The target, a surface antigen domain-containing protein from Limoniibacter endophyticus: MSVMGSAKQPPVDTDVRTGAVVSSSPAVDSAASSDMFTIRNAVTSTDLEQAAVQPLAWANAETGSRGIIEKIQQYEEQNRLCRKFEVLRESYKGVAMFDGDACVANNGEWMVRRFEQR

The starting nanobody: QVQLQESGGGLVQAGGSLRLSCAASERISSLKVMGWFRQGPGKEREFAAAIYILLGFTYYADSVKGRFTISRDNDKNTVYLQMNSLKPDDTAVYYCAATTEFISQSELKPSGFDYWGQGTQVTVSS

Modelled complex:
């Protein structure tokens, strides 16, 4: 996962999308994090019956990004409710596809555990 | 199976205009990306323009930006390529292509598209 962190601002403590670099990247985190939260909220608030029959549009007025969420599938993993999904994201960097996965944490909130560009 | 049929090619003087059409056998609202590619004499097939059908995002090769415009008409199941200010270097067979899955901008190349038309010849004379 490639992110731009800032040396003047501490990393976002809630970001756990690490593999090779544990979020040492600087300023890109704010726009990408804002889009990820917008997408998570759209995925977790949608009715799966409606999502199965039409793509789910999303837009983030804060960043100007927008796109489409598709193929939302709910499943359980170790007694946790999870949703996996695909995202088309148009941002200032262009259009890219992402694979995402979010699960309900112990506190009842949905947490994104994977949001990776293809 | 999606079938694509191009039309509108022909012979035109440099500086002229043509509009290509690509009709799809199914509703284009069920397609994700449609685009135009071209293959000039002795050249590889190359990207010209694409449109992401659902949201209307458009992308162009640098060689055609400002001169070509891609658009869609969902009611007619058709995508158009308006080609203005044509140059001899634009001489090529133009192919319509489509996907049924979303692809990234970096995949706007021949290998990223699943369905192809048979092509229409555009010839731009000096």
């Amino acid at each position: 996962m490639s992110v731009m962190g800032s040396a003047k601002q501490p990393p976002v403590d809630t970001d756990v999308r690490t593999g090779a670099v544990v979020s040492s990247s600087p300023a890109v985190d704010s726009a990408a994090s804002s889009d990820m939260f917008t997408i998570r909220n759209a995925v977790t608030s949608t009715d799966l019956e409606q999502a199965a029959v039409q793509p789910l549009a999303w837009a983030n007025a804060e960043t100007g990004s927008r796109g489409i969420i598709e193929k939302i599938q709910q499943y359980e993993e170790q007694n946790r409710l999870c949703r996996k999904f695909e995202v088309l994201r148009e941002s200032y960097k262009g259009v890219a596809m992402f694979d995402g996965d979010a699960c309900v944490a112990n506190n009842g909130e949905w947490m994104v555990r994977r949001f990776e560009q293809r | 199976q999606v079938q694509l049929q191009e039309s509108g090619g022909g012979l035109v003087q440099a500086g002229g205009s043509l509009r290509l059409s690509c009709a799809a056998s199914e509703r284009i609202s069920s397609l994700k990306v449609m685009g135009w590619f071209r293959q000039g004499p002795g050249k590889e097939r190359e990207f010209a323009a694409a449109i992401y059908i659902l949201l209307g995002f458009t992308y162009y090769a640098d060689s055609v930006k400002g001169r070509f415009t891609i658009s869609r008409d969902n009611d007619k199941n058709t995508v158009y390529l308006q080609m203005n200010s044509l140059k001899p270097d634009d001489t090529a067979v133009y192919y319509c292509a489509a996907t049924t899955e979303f692809i990234s901008q970096s995949e706007l190349k021949p290998s990223g598209f699943d369905y192809w038309g048979q092509g229409t010849q555009v010839t731009v004379s000096s």

The site lay mostly on β-strands, where the target's hydrophobic Ile68, Leu88, Val95 and Met97 were accompanied by charged Arg66, Glu70, Glu86 and Glu90. The nanobody's CDR2 rested on this surface through Tyr52, Leu54, Leu55, Phe57 and Tyr59. From CDR3, Phe102 added packing, Gln105 hydrogen-bonded to the backbone of target Val95, and Glu101 paired with Lys71 in a target loop. CDR1 contributed a salt bridge through Lys32.

Numbering is sequential along each chain and follows no antibody scheme. All structures and binding outcomes described here were computational estimates, with none measured experimentally. Each mutant was made from, and compared with, the best design so far, called the template.

## Mutant 1: K32R

K32R in CDR1 gave a predicted gain and became the template. Both lysine and arginine formed a salt bridge with target Glu70, so the contacts alone did not explain the difference. Arginine's longer reach and broad guanidinium group may have met the carboxylate more comfortably.

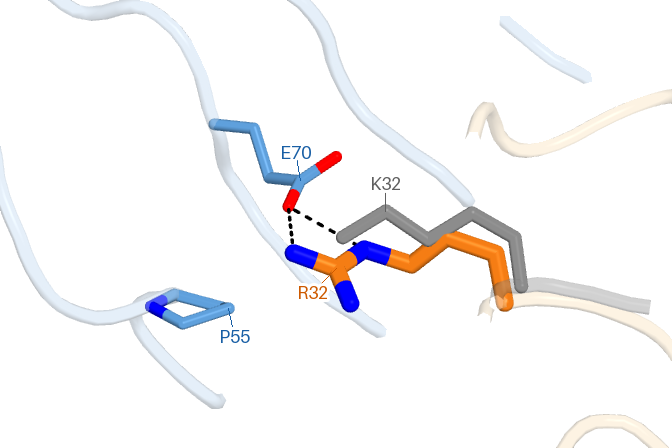
K32R beside target Pro55 and Glu70, with the old side chain gray, the new one orange and target residues blue. Dashes in these pictures mark polar contacts in a single prediction; some don't hold up in repeat predictions, and the text doesn't count them.

## Mutant 2: F57Y

F57Y in CDR2 was predicted to weaken binding greatly and was set aside. Tyrosine kept phenylalanine's packing against target Arg66 and Glu90 and hydrogen-bonded to both, while binder Ser104 gained a bond to the backbone of target Met97. However, binder Leu54 lost contact with target Ile68, and binder Tyr59 lost a hydrogen bond to Glu90. Accommodating a hydroxyl on an already large ring may have displaced its neighbours.

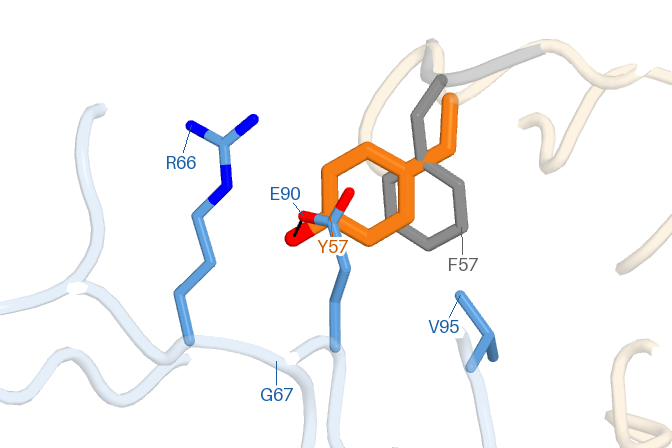
F57Y with target Arg66, Gly67, Glu90 and Val95, the old binder laid onto the new pose.

## Mutant 3: Y52F

With Y52F in CDR2, the modelled interaction got much weaker, and Tyr52 stayed. Phenylalanine lay against target Leu88 and Val95 just as tyrosine had. The missing hydroxyl evidently mattered, although the contacts did not show why.

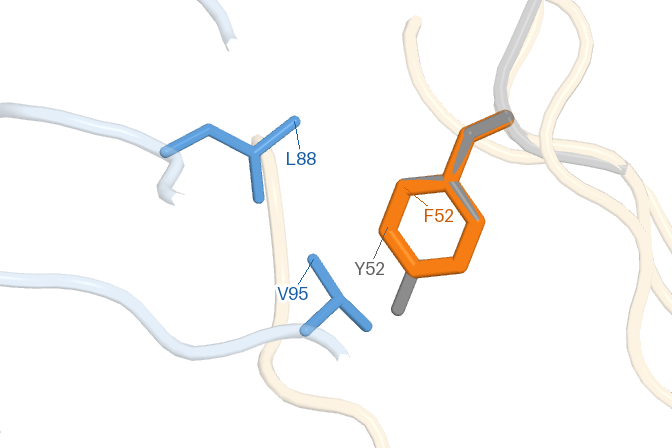
Y52F with target Leu88 and Val95, the old binder superimposed on the new pose.

## Mutant 4: Y52L

Y52L brought a large predicted loss, leaving the template unchanged. Tyrosine had covered target Leu88 and Val95, whereas the leucine mutant could not be placed reliably on the target. Hydrophobic character alone seemed insufficient at this position.

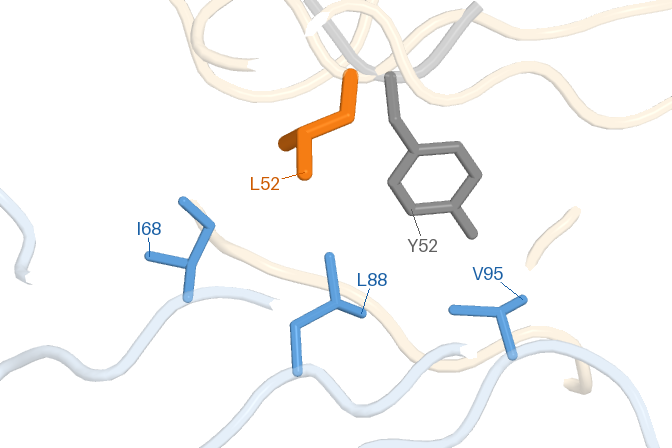
Y52L near target Ile68, Leu88 and Val95.

## Mutant 5: I103A and S104E

Together, I103A and S104E in CDR3 were predicted to weaken binding sharply, and neither was kept. Ile103 had only grazed target Leu88 and Met97, and Ser104 had rested on target Ala96. The mutant's binding geometry was uncertain. Alanine may have deprived the loop of support, or glutamate may have been too large or too charged for the space beside Ala96.

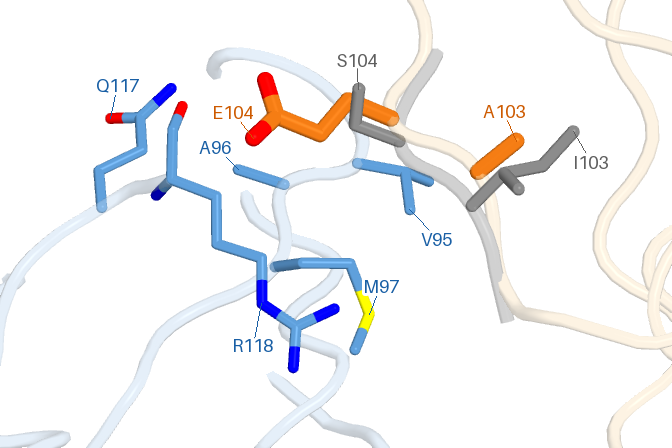
S104E and I103A with target Val95, Ala96, Met97, Gln117 and Arg118.

## Mutant 6: L54I and F102N

Combining L54I in CDR2 with F102N in CDR3 made the modelled interaction stronger, and both entered the template. Ile54 preserved leucine's contacts with target Pro55 and Ile68. Phe102 had lain across target Ile68, Glu70, Leu88 and Met97; asparagine kept the last two contacts and hydrogen-bonded to Glu70. An amide plausibly suited this boundary between charged and hydrophobic surface, but the two mutations' contributions could not be separated.

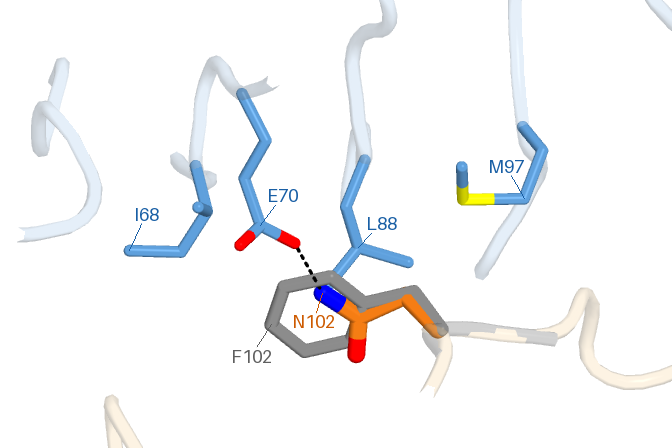
F102N among target Ile68, Glu70, Leu88 and Met97.

## Mutant 7: L55E and S104M

L55E in CDR2 with S104M in CDR3 produced a large predicted loss and was discarded. Leu55 had lain along target Arg66, Gly67 and Ile68, and Ser104 against Ala96. No dependable arrangement emerged for the mutant. Burying a carboxylate against the strand could have been costly, as could fitting methionine into serine's place.

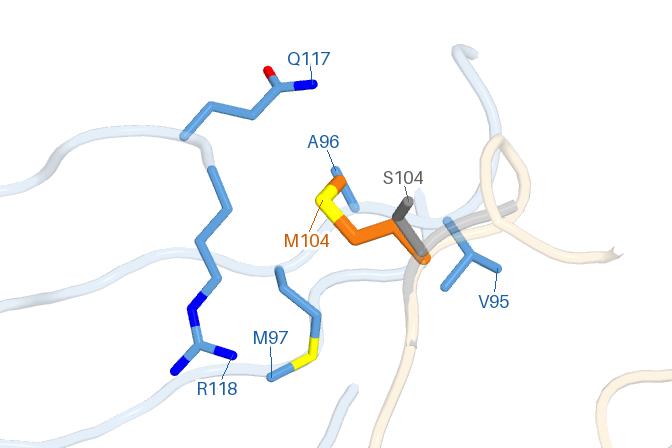
S104M laid onto the template's pose, with target Val95, Ala96, Met97, Gln117 and Arg118.

## Mutant 8: Y52G and I54K

The CDR2 pair Y52G and I54K weakened the modelled interaction severely, so the template stood. The mutations removed the ring that met target Leu88 and Val95 and put a charge where isoleucine had touched target Pro55 and Ile68. Either could have undermined hydrophobic packing, though the complex was too uncertain to reveal new contacts.

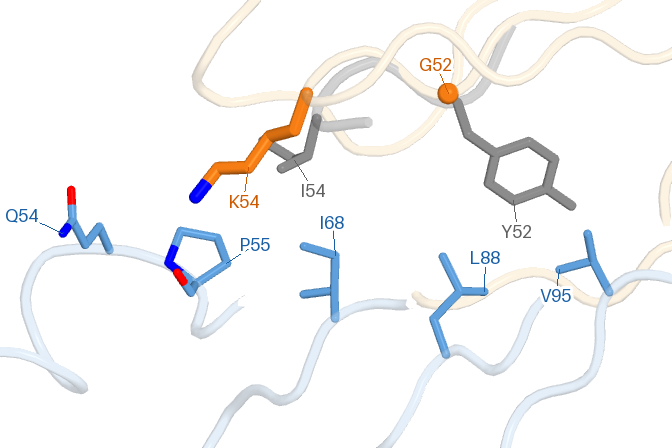
I54K and Y52G laid onto the template's pose, with target Gln54, Pro55, Ile68, Leu88 and Val95.

## Mutant 9: F57S and S104A

F57S in CDR2 and S104A in CDR3 were together predicted to strengthen binding, and both were carried forward. Phe57 had leaned on target Arg66, Leu88, Glu90 and Val95; serine exchanged that packing for hydrogen bonds to Arg66 and Glu90. Binder Leu55 gained a backbone hydrogen bond to Arg66 and contact with Leu88, while Ala104 remained against target Ala96.

Tyr57 had bonded to the same partners as Ser57, so serine's advantage may have been its small size, which could let the loop settle closer. A contribution from Ala104 remained possible.

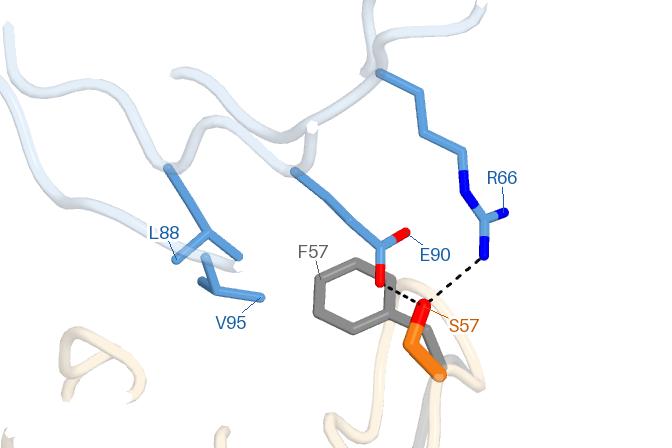
F57S beside target Arg66, Leu88, Glu90 and Val95.

## Mutant 10: N102D

N102D in CDR3 led to a predicted loss, and asparagine was retained. Aspartate still touched target Leu88, but lost Met97 and replaced the hydrogen bond to Glu70 with a close approach of like charges. Contacts from binder Leu55 to target Ile68 and binder Ala104 to target Ala96 also disappeared, although binder Glu101 no longer lay near target Glu86. Since asparagine and aspartate are similar in shape, charge and the missing hydrogen-bond donor were the likely causes.

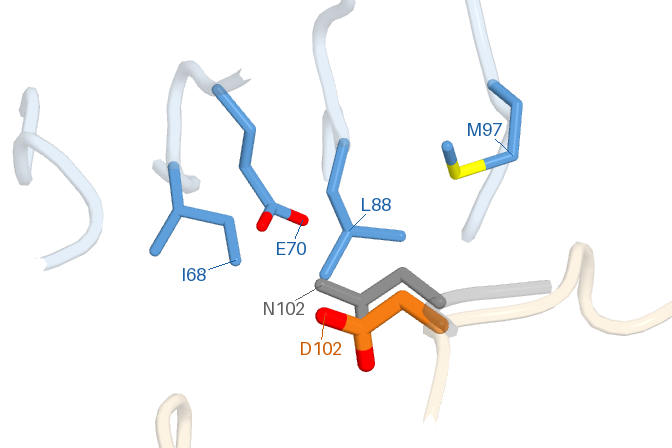
N102D among target Ile68, Glu70, Leu88 and Met97.

## Mutant 11: L55W and Y59I

With L55W and Y59I in CDR2, the modelled interaction got weaker, and both were dropped. Tryptophan hydrogen-bonded to the backbone of target Gly67, but lacked leucine's backbone bond to Arg66 and its contacts with Ile68 and Leu88. Tyr59 had bonded to target Glu90 and touched Val95, whereas isoleucine found no consistent partner. Binder Ile54 also left target Pro55. The new bond apparently could not offset these losses.

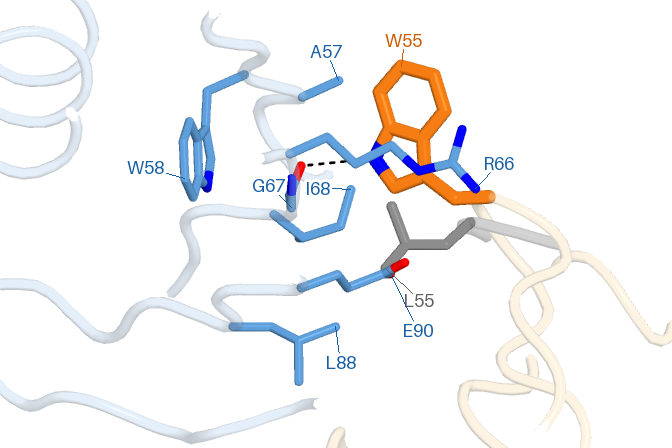
L55W with target Ala57, Trp58, Arg66, Gly67, Ile68, Leu88 and Glu90.

## Mutant 12: S57D

S57D in CDR2 was predicted to weaken binding and was not adopted. Serine had hydrogen-bonded to both target Arg66 and Glu90. Aspartate formed a salt bridge with the first but brought negative charge near the second, and binder Leu55 and Tyr59 lost their respective hydrogen bonds to them. A small neutral hydroxyl, able to donate and accept, seemed better matched to these opposite charges.

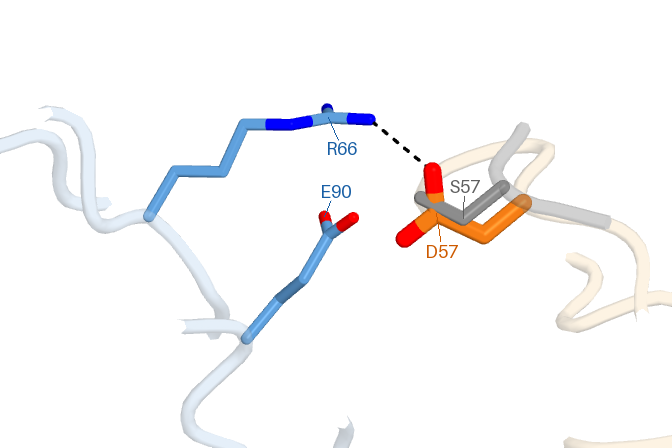
S57D beside target Arg66 and Glu90.

## Mutant 13: R32K and I103L

R32K in CDR1 with I103L in CDR3 gave a predicted loss, and the template was kept. Lysine preserved the salt bridge to target Glu70, and leucine, like isoleucine, only brushed target Leu88, Val95 and Met97. Binder Ala104 lost contact with target Ala96. The result agreed with the earlier preference for Arg32, though Leu103 may also have shifted CDR3.

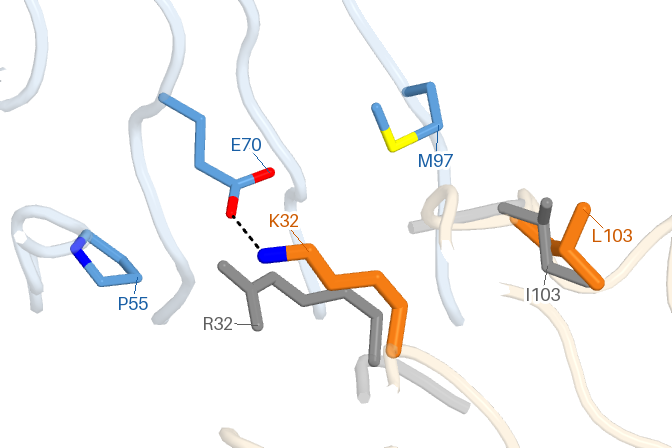
R32K and I103L with target Pro55, Glu70 and Met97.

## Mutant 14: L55E and N102F

Pairing L55E in CDR2 with N102F in CDR3 made the modelled interaction far weaker, and neither was retained. The mutant had no trustworthy placement. It gave up Leu55, which had spanned target Arg66, Gly67, Ile68, Leu88 and Glu90, and the amide that bonded to target Glu70. Phe102 had been tolerated in earlier templates and both Glu55 mutants fared badly, so glutamate was the likelier cause, although it was never tested alone.

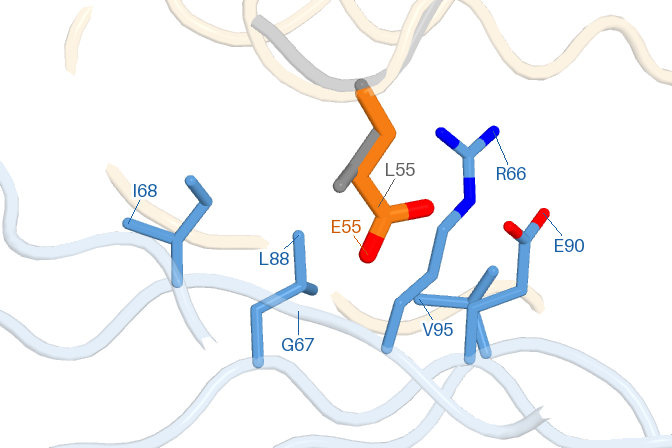
L55E laid onto the template's pose, with target Arg66, Gly67, Ile68, Leu88, Glu90 and Val95.

## Mutant 15: Y52L and L55Q

Y52L and L55Q in CDR2 resulted in a large predicted loss and were set aside. Leu52 kept contact with target Leu88 but traded Val95 for Glu90. Gln55 touched only target Ile68, losing leucine's broader packing and its backbone bond to Arg66. Y52L had already been damaging alone, so glutamine's share was unclear.

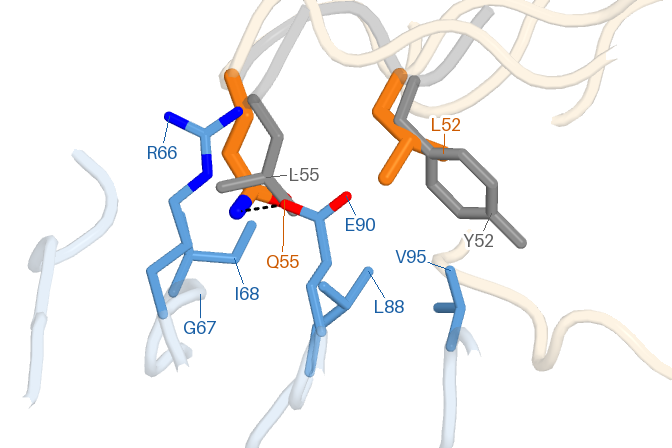
L55Q and Y52L with target Arg66, Gly67, Ile68, Leu88, Glu90 and Val95.

## The resulting design

The best design overall was mutant 9: QVQLQESGGGLVQAGGSLRLSCAASERISSLRVMGWFRQGPGKEREFAAAIYIILGSTYYADSVKGRFTISRDNDKNTVYLQMNSLKPDDTAVYYCAATTENIAQSELKPSGFDYWGQGTQVTVSS

It carried K32R, L54I, F57S, F102N and S104A. Its interface was modelled with confidence and represented a large predicted gain over the starting nanobody.

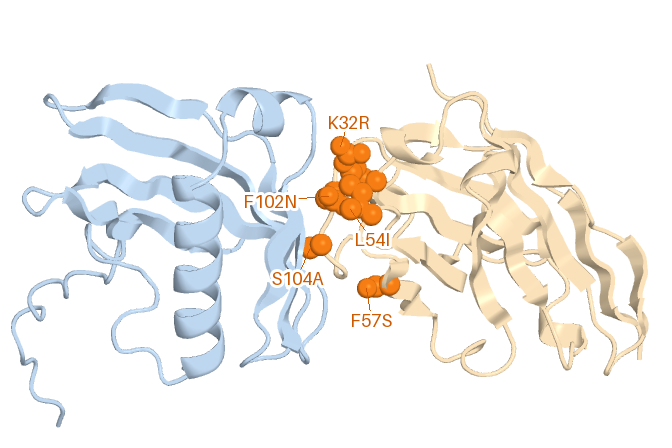
The whole final complex, with the target pale blue, the binder pale orange and side chains that differ from the start as orange spheres.

## What the target wanted

The predictions favored hydrophobic packing from CDR2, with tyrosine at 52 over target Leu88 and Val95, an aliphatic residue at 54 against Pro55 and Ile68, and leucine at 55 along the strand from Arg66 to Ile68. Around this core they favored neutral hydrogen-bonding groups: binder Ser57 for target Arg66 and Glu90, binder Tyr59 for Glu90, and binder Asn102 for Glu70. Arginine was preferred to lysine at binder position 32, also facing Glu70. The best design kept Ile103 and a small residue at 104, along with Glu101's salt bridge to target Lys71 and Gln105's bonds to the target Val95 backbone, though these last two binder positions were never varied.

The predictions disfavored every tested replacement of Tyr52, tyrosine at 57, and aspartate at 57 or 102, where it approached a target glutamate. On the less certain evidence of paired mutations, they also disfavored polar, acidic or very bulky residues at 55, isoleucine at 59 and long side chains at 104. New hydrogen bonds and salt bridges brought no predicted benefit when neighbouring residues lost their own contacts.